The target is phosphoribosyl-AMP cyclohydrolase from Lacticaseibacillus paracasei: MITLDWEKANGLITTVVQDATTKQVLMVAYMNQESLAKTMATGETWFWSRSRKTLWHKGATSGNIQMVKTIAVDCDADTLLVTVDPAGPACHTGHISCFYRHYPEGKDLT

The starting antibody Fv, with VH and VL each numbered sequentially: VH: QVQLQESGPGLVKPSQTLSLTCSFSGFSLSETFHTDGWIRQPSGKGLEWLAHILYDGATVYNPSLKSRLTISKDTSKNQVSLKITSVTAADTAVYFCAHSENGPRYLQYWGQGTLVTVSS VL: DIQMTQSTSSLSASVGDRVTITCRASQSVNYYLNWYQQKPGKAVKLLIYYAKRLQSGVPSRFSGSGSGTDYTLTISSLQQEDFATYFCQQSDGDLVTFGQGTKLEIK

The predicted pose of the binder on its target:
């Protein structure tokens, strides 16, 4: 059993979400112990919303559920890589990935 | 490729225990996030869900049958089993096992089914 | 208990037709609605999961739609191999229930 470093992460583990098929990075979000437990129990991504200070079931309203394929832990045990089969766009803007703008100009990458 | 095969007794006498086994190939029950279940279909009728077992061993049963059902898995044999106690003619059906790689919400792969007849 | 109703038990159609099969839940199932195809002597096949997501290997003529309590499976141009029985299934929560099935028959 691997133990995550919750103390180093200040109770919020950074979570990178990647498409299991295309390997595209879709979004980055955060998990506390409760949202990770719900992710493990359901096989669907649950996050902690820092802005709303509440659990966030990704896709619950839109139907764009992210079905978990694998979870990897980084070498410091403070970050997760979650590969998913997404039911739809990861971004509420309708983009497949939340990483659709070029820095610093802000032009769409695609 | 994931394949499932049901194995069962064919004929069971009333009041006995029905035991079914589902054997898997192309997937290991030691992996995470899989869900495995049993569904039955009496002749000419619809599908009736019986039970699920999750990758962590948690079980969920159809409430109308729960007192008679036991689902279990053996990861070393790559098998999931179902027992139904105190069977009657109402338990005559084709029994399917089914599998999901991605949690309990849907069942991606099904076996061909095995007929179980409960008769004196 | 969530009850699933497929109001049509049998439907006749011809090859090439557009076919729609409906499923109604007794309460919202929040997109946790799946569609399965059953043919005699064959394993049951998942077609659509999460209301609209096409399972790998399923032809694109199949599509799913709906939300809340009302869901639809559509076959855009019916093929000979599509004559089968179709079941909807919900999994909102811990329990699983199926609709009673809609048998699609050749006209």
């Amino acid at each position: 059993m691997i133990t995550l470093d919750w103390e180093k992460a200040n109770g919020l583990i950074t979570t990178v979400v990647q498409d299991a098929t295309t390997k595209q990075v879709l979004m980055v979000a955060y998990m506390n112990q409760e949202s990770l437990a719900k992710t493990m129990a359901t096989g669907e991504t649950w996050f902690w919303s820092r802005s709303r200070k509440t659990l966030w079931h990704k896709g619950a309203t839109s139907g764009n559920i992210q079905m978990v394929k694998t979870i990897a832990v980084d070498c410091d045990a403070d970050t997760l890589l979650v590969t998913v089969d997404p039911a739809g766009p990861a971004c509420h803007t309708g983009h497949i990935s939340c990483f659709y703008r070029h820095y610093p100009e802000g032009k769409d990458l695609t | 490729q994931v394949q499932l095969q049901e194995s069962g007794p064919g004929l069971v006498k009333p009041s006995q225990t029905l035991s079914l086994t589902c054997s898997f190939s192309g997937f290991s029950l030691s992996e995470t996030f899989h869900t495995d279940g049993w569904i039955r279909q009496p002749s000419g009728k619809g599908l009736e869900w019986l039970a699920h077992i999750l990758y962590d061993g948690a079980t969920v049963y159809n409430p109308s049958l729960k007192s008679r059902l036991t689902i279990s898995k053996d990861t070393s044999k790559n098998q999931v089993s179902l027992k139904i106690t105190s069977v009657t003619a109402a338990d005559t059906a084709v029994y399917f096992c089914a599998h999901s790689e991605n949690g309990p919400r849907y069942l991606q792969y099904w076996g061909q089914g095995t007929l179980v007849t409960v008769s004196s | 208990d969530i009850q699933m109703t497929q109001s049509t038990s049998s439907l006749s159609a011809s090859v090439g037709d557009r076919v729609t099969i409906t499923c109604r839940a007794s309460q919202s199932v929040n997109y946790y609605l799946n569609w399965y195809q059953q043919k005699p002597g064959k394993a049951v096949k998942l077609l659509i999961y999460y209301a609209k997501r096409l399972q790998s290997g399923v032809p694109s003529r199949f599509s799913g739609s709906g939300s809340g309590t009302d869901y639809t499976l559509t076959i855009s141009s019916l093929q000979q191999e599509d004559f089968a029985t179709y079941f909807c299934q919900q999994s909102d929560g811990d329990l699983v229930t199926f609709g009673q099935g809609t048998k699609l028959e050749i006209k």

All structures and outcomes here come from computation, and none has been measured.

The first mutant makes VL Y49G/Y50W in the starting design, where the framework meets CDR-L2. Predicted binding is far weaker, and the start remains the template. Both tyrosines lie against target M67. VL Y49 also hydrogen-bonds to target D85, while VL Y50 covers target I65 and hydrogen-bonds to E44. The mutant cannot be placed reliably on the target, so either the missing ring or its bulkier neighbour could be responsible.

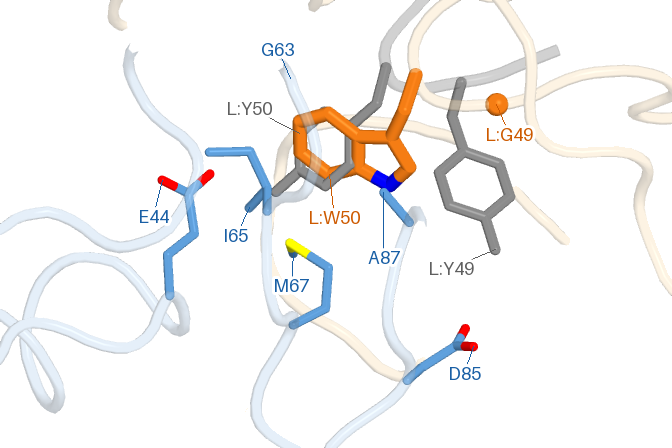
VL Y49G/Y50W near target E44, I65, M67 and D85, with old side chains gray, new ones orange and target residues blue. These views use one predicted model apiece and draw its polar contacts as dashes; the text counts only contacts that most of the models share.

VH N102S in CDR-H3, paired with VL K52R in CDR-L2, gives a slight predicted gain and becomes the template. The serine keeps the hydrogen bond to the target V68 backbone but gives up the asparagine's contacts with target K69. VL K52 only grazed the target loop around N64, whereas arginine hydrogen-bonds to that residue. The new bond may outweigh what the shorter serine loses.

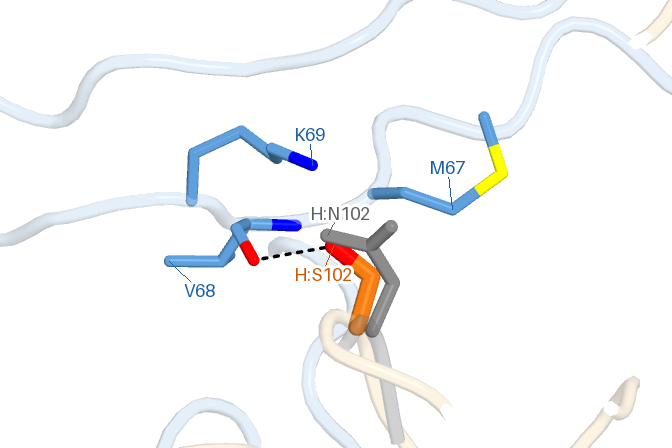
VH N102S beside target M67, V68 and K69.

With VH R105N in CDR-H3, predicted affinity is lower, and the swap is dropped. The arginine's salt bridge to target E44 becomes a neutral hydrogen bond. Contacts gained elsewhere, with target A41, G43 and A87, do not make up the difference, which suggests that E44 is best met by a positive charge.

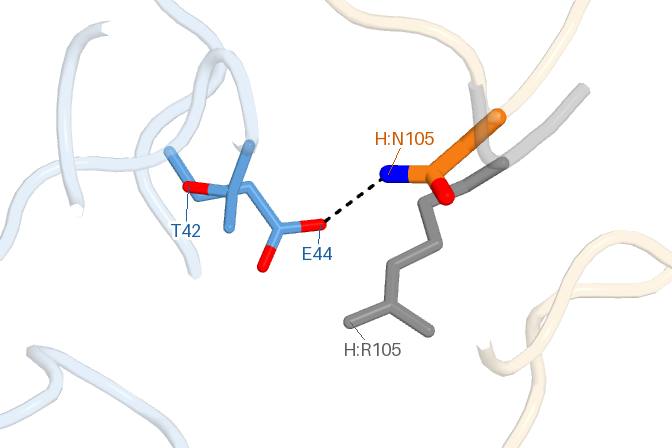
VH R105N with target T42 and E44.

VH S102A/P104G, also in CDR-H3, is a far poorer predicted binder and is set aside. In the template, VH S102 bonds to the target V68 backbone and VH P104 just brushes target T42. No dependable pose emerges for the mutant. Alanine has no hydroxyl to offer and glycine is much more flexible than proline, so the loop may lose both an anchor and its shape.

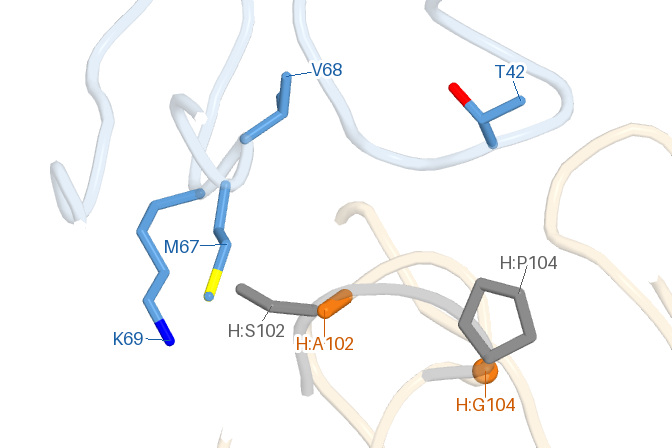
VH S102A/P104G near target T42, M67, V68 and K69.

The framework swap VL Y49N makes the modelled interaction far weaker, so the tyrosine stays. Its ring rests on target M67 and its hydroxyl reaches target D85. The mutant's placement is too uncertain to show new contacts, but asparagine is probably too short and polar to fill that role.

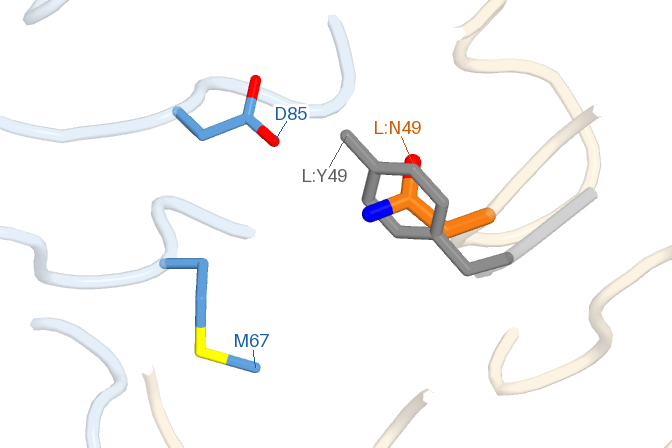
VL Y49N with target M67 and D85.

VH F33S in CDR-H1 brings a large predicted loss and is not kept. The phenylalanine nestles among target M40, G43 and V68, a largely nonpolar patch. With serine, the model finds no convincing way to seat the antibody, as might be expected if a hydrophobic anchor has been removed.

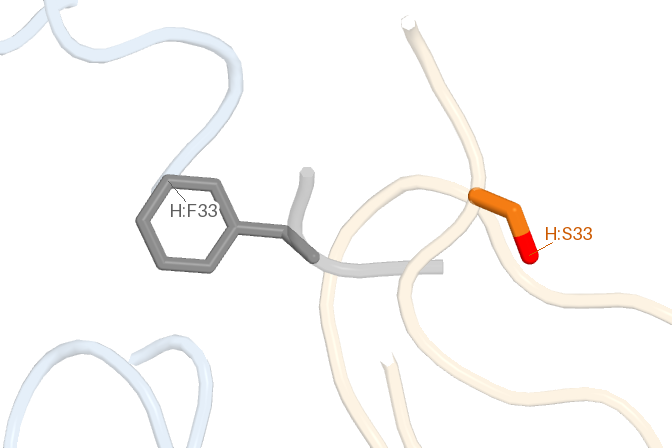
VH F33S, with the old binder laid onto the new pose and no target residue near enough to draw.

The next mutant combines VH H34V/Y55W/A58V, across CDR-H1 and CDR-H2, with VL Y31F in CDR-L1. Predicted binding is about the same, and the template stands. VH positions 34 and 58 make no steady target contact before or after. VH W55 still leans on target M40 but lacks the tyrosine's bond to its backbone, and VL F31 covers target S62 and G63 as before. Elsewhere, VL Y50 settles against target E44, while VH E101 loses its salt bridge to target K69. These changes may be minor or may cancel.

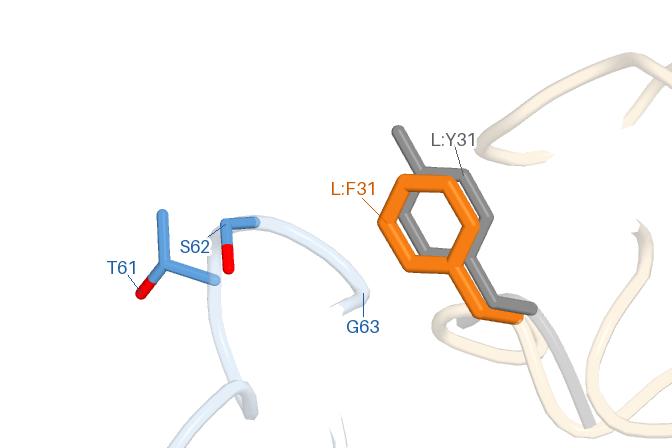
VL Y31F beside target T61, S62 and G63.

VH P104W/Y106F in CDR-H3 comes together with VL R53N/S91G in CDR-L2 and CDR-L3. Predicted affinity is slightly higher, and all four swaps enter the template. VH W104 lies against target T42, which proline hardly reached, and VH F106 keeps a ring on target M67. VL N53 stays against target A87 and bonds to its backbone, giving up the arginine's salt bridge to target D85 and bond to the P86 backbone. VL position 91 has no lasting contact either way.

In the same mutant, VL Y32 gains contact with target I65 and VL Y49 loses its bond to target D85. No single swap can be credited, but the D85 contacts appear dispensable, hinting that VL Y49 matters mainly for its ring.

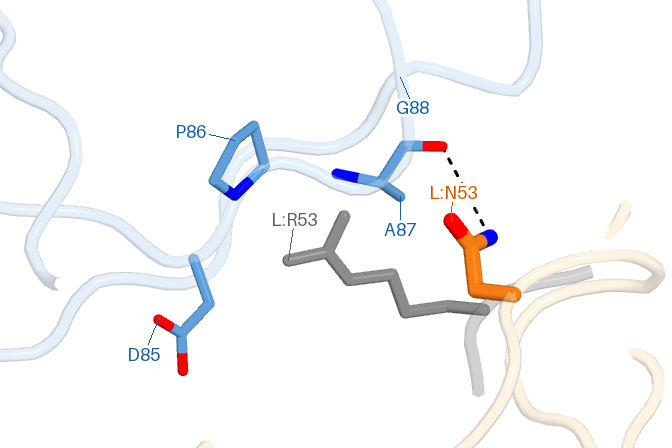
VL R53N near target D85, P86, A87 and G88.

VH L54R/L107F, in CDR-H2 and CDR-H3, is a better predicted binder and becomes the template. Leucine at VH 54 only skimmed target A41, while the longer arginine donates a hydrogen bond to its backbone. VH 107 has no steady contact with either side chain. The new bond is the visible explanation, although the phenylalanine could help indirectly by supporting its loop.

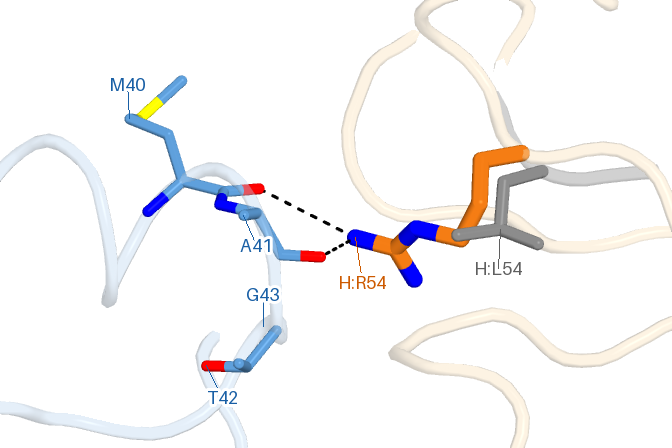
VH L54R with target M40, A41, T42 and G43.

VH S102N returns asparagine to CDR-H3. The modelled interaction gets slightly stronger, and the swap is carried forward. In this template both side chains bond to the backbone of target G43 and V68, but asparagine also fits against G43 and M67, apparently filling the space better. This suggests that VL K52R drove the earlier gain, though the surroundings have since changed.

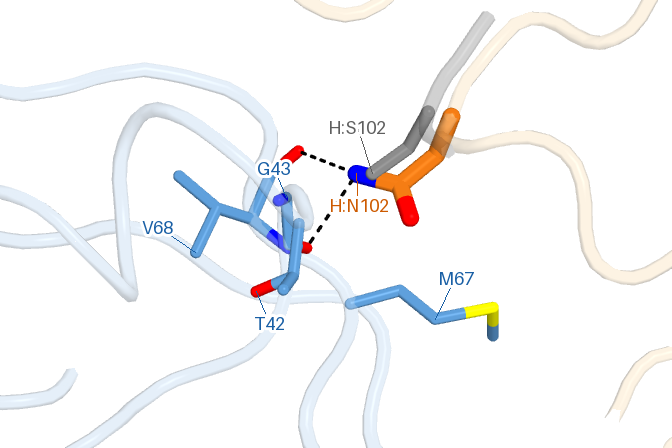
VH S102N among target T42, G43, M67 and V68.

VL Y31F, now alone, leaves predicted affinity essentially unchanged, and the template keeps its tyrosine. Either ring lies on target S62 and G63, so the hydroxyl seems to add little. The bond from VH R54 to target A41, absent from the current template's model, reappears without evident benefit and may be intermittent.

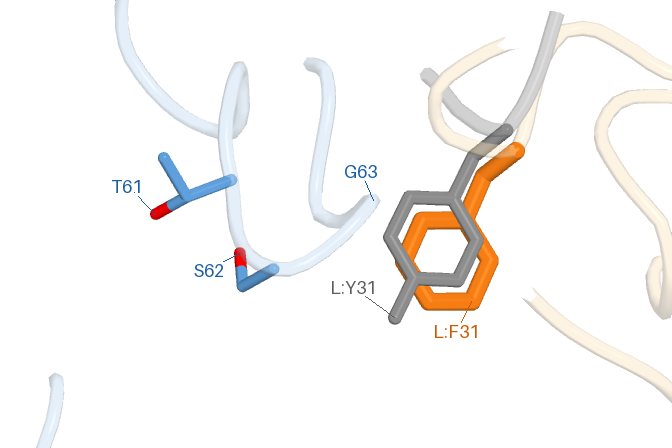
VL Y31F with target T61, S62 and G63.

Pairing VH W104I in CDR-H3 with VL N53W in CDR-L2 makes predicted binding much weaker, and neither swap is kept. The template sets VH W104 on target T42 and VL N53 on target A87, while the mutant has no trustworthy pose. Branched isoleucine may suit CDR-H3 poorly, or tryptophan may crowd the target loop at A87, but the contacts cannot decide between these.

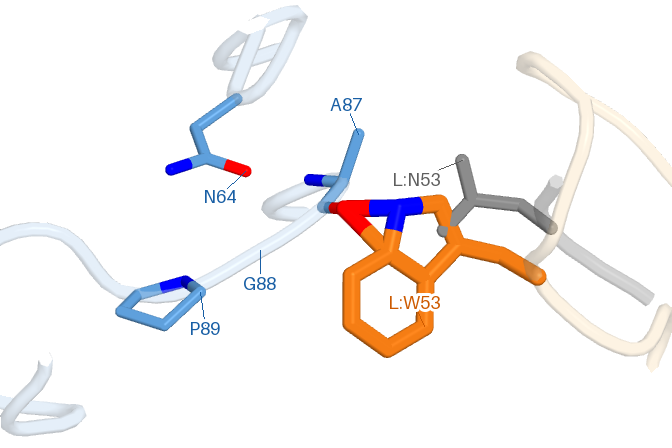
VL N53W near target N64, A87, G88 and P89.

VH F33M in CDR-H1 with VL Y31Q in CDR-L1 produces a large predicted loss, leaving the template as it is. Methionine still touches target M40, V68 and I71, and its backbone bonds to that of K69, but it lacks the ring's packing against G43 and K69. Glutamine lets go of target S62 and G63. VH N102 also loses target G43, VL Y32 no longer rests on target E44, and VH E101 approaches the like-charged target D85. Losing both rings seems to unsettle the wider interface, though their shares cannot be separated.

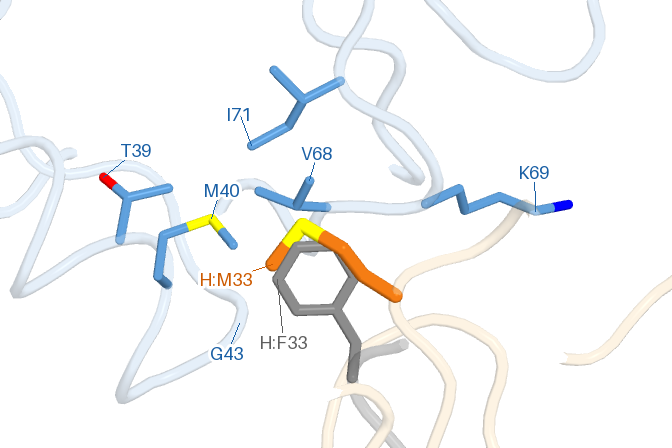
VH F33M among target M40, G43, V68, K69 and I71.

For VH Y55W/N102P, in CDR-H2 and CDR-H3, predicted affinity is lower, and the template is retained. VH W55 keeps the bond to the target M40 backbone but shifts onto A41, T42 and G43. Proline touches target M67, V68 and K69, yet cannot donate the asparagine's hydrogen bonds. VH W104 trades packing on target T42 for a backbone bond, and the links from VH E101 to target K69 and VL Y50 to target E44 disappear. Since VH Y55W was tolerated in an earlier combination, proline is the likelier cause.

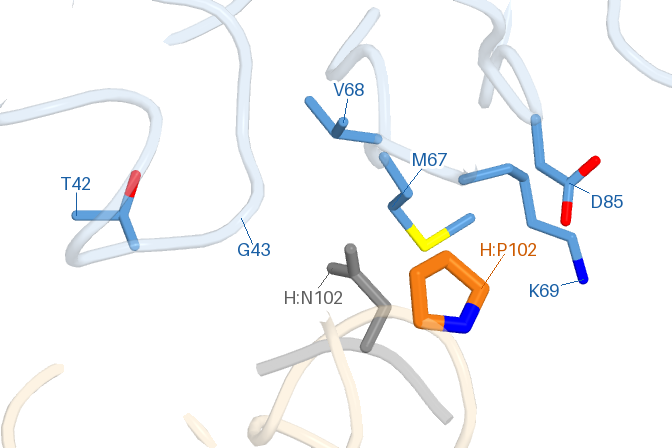
VH N102P near target G43, M67, V68 and K69.

The best design carries VH L54R/P104W/Y106F/L107F and VL K52R/R53N/S91G. It is a far better predicted binder than the start, with an interface modelled at moderate confidence.

Its sequence is: VH: QVQLQESGPGLVKPSQTLSLTCSFSGFSLSETFHTDGWIRQPSGKGLEWLAHIRYDGATVYNPSLKSRLTISKDTSKNQVSLKITSVTAADTAVYFCAHSENGWRFFQYWGQGTLVTVSS VL: DIQMTQSTSSLSASVGDRVTITCRASQSVNYYLNWYQQKPGKAVKLLIYYARNLQSGVPSRFSGSGSGTDYTLTISSLQQEDFATYFCQQGDGDLVTFGQGTKLEIK

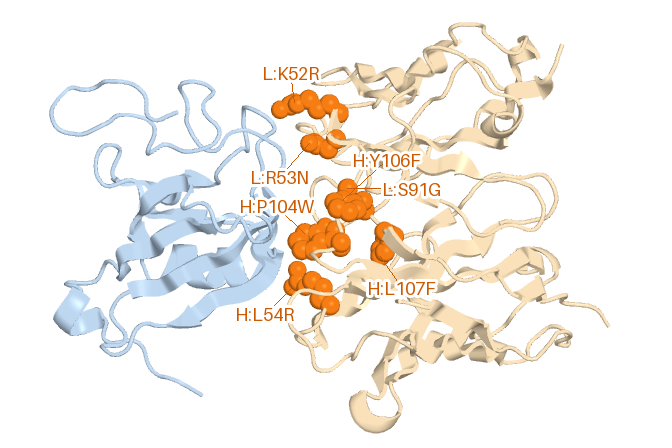
The whole final complex, with the target pale blue, the binder pale orange and side chains that differ from the start as orange spheres.

The predictions favor aromatic side chains over this target's nonpolar patches: phenylalanine at VH 33 against target M40, V68 and I71, and rings at VL 49, VL 50 and VH 106 around target M67. Tyrosine or phenylalanine serves at VL 31, over target S62 and G63. Target E44 is best matched by VH R105, alongside the hydroxyls of VL Y32 and Y50, and target K69 pairs with VH E101. The target backbone at G43 and V68 suits a hydrogen-bonding residue at VH 102, with asparagine slightly ahead of serine. Arginines at VH 54 and VL 52, tryptophan at VH 104 and asparagine at VL 53 are also favored, though only as parts of combined swaps.

The clearest things to avoid are small polar residues at VH 33 or VL 49 and loss of the charge at VH 105. Combined mutants also warn against alanine or proline at VH 102, glycine or isoleucine at VH 104, tryptophan at VL 50 or 53, and flexible chains in place of the rings at VH 33 and VL 31.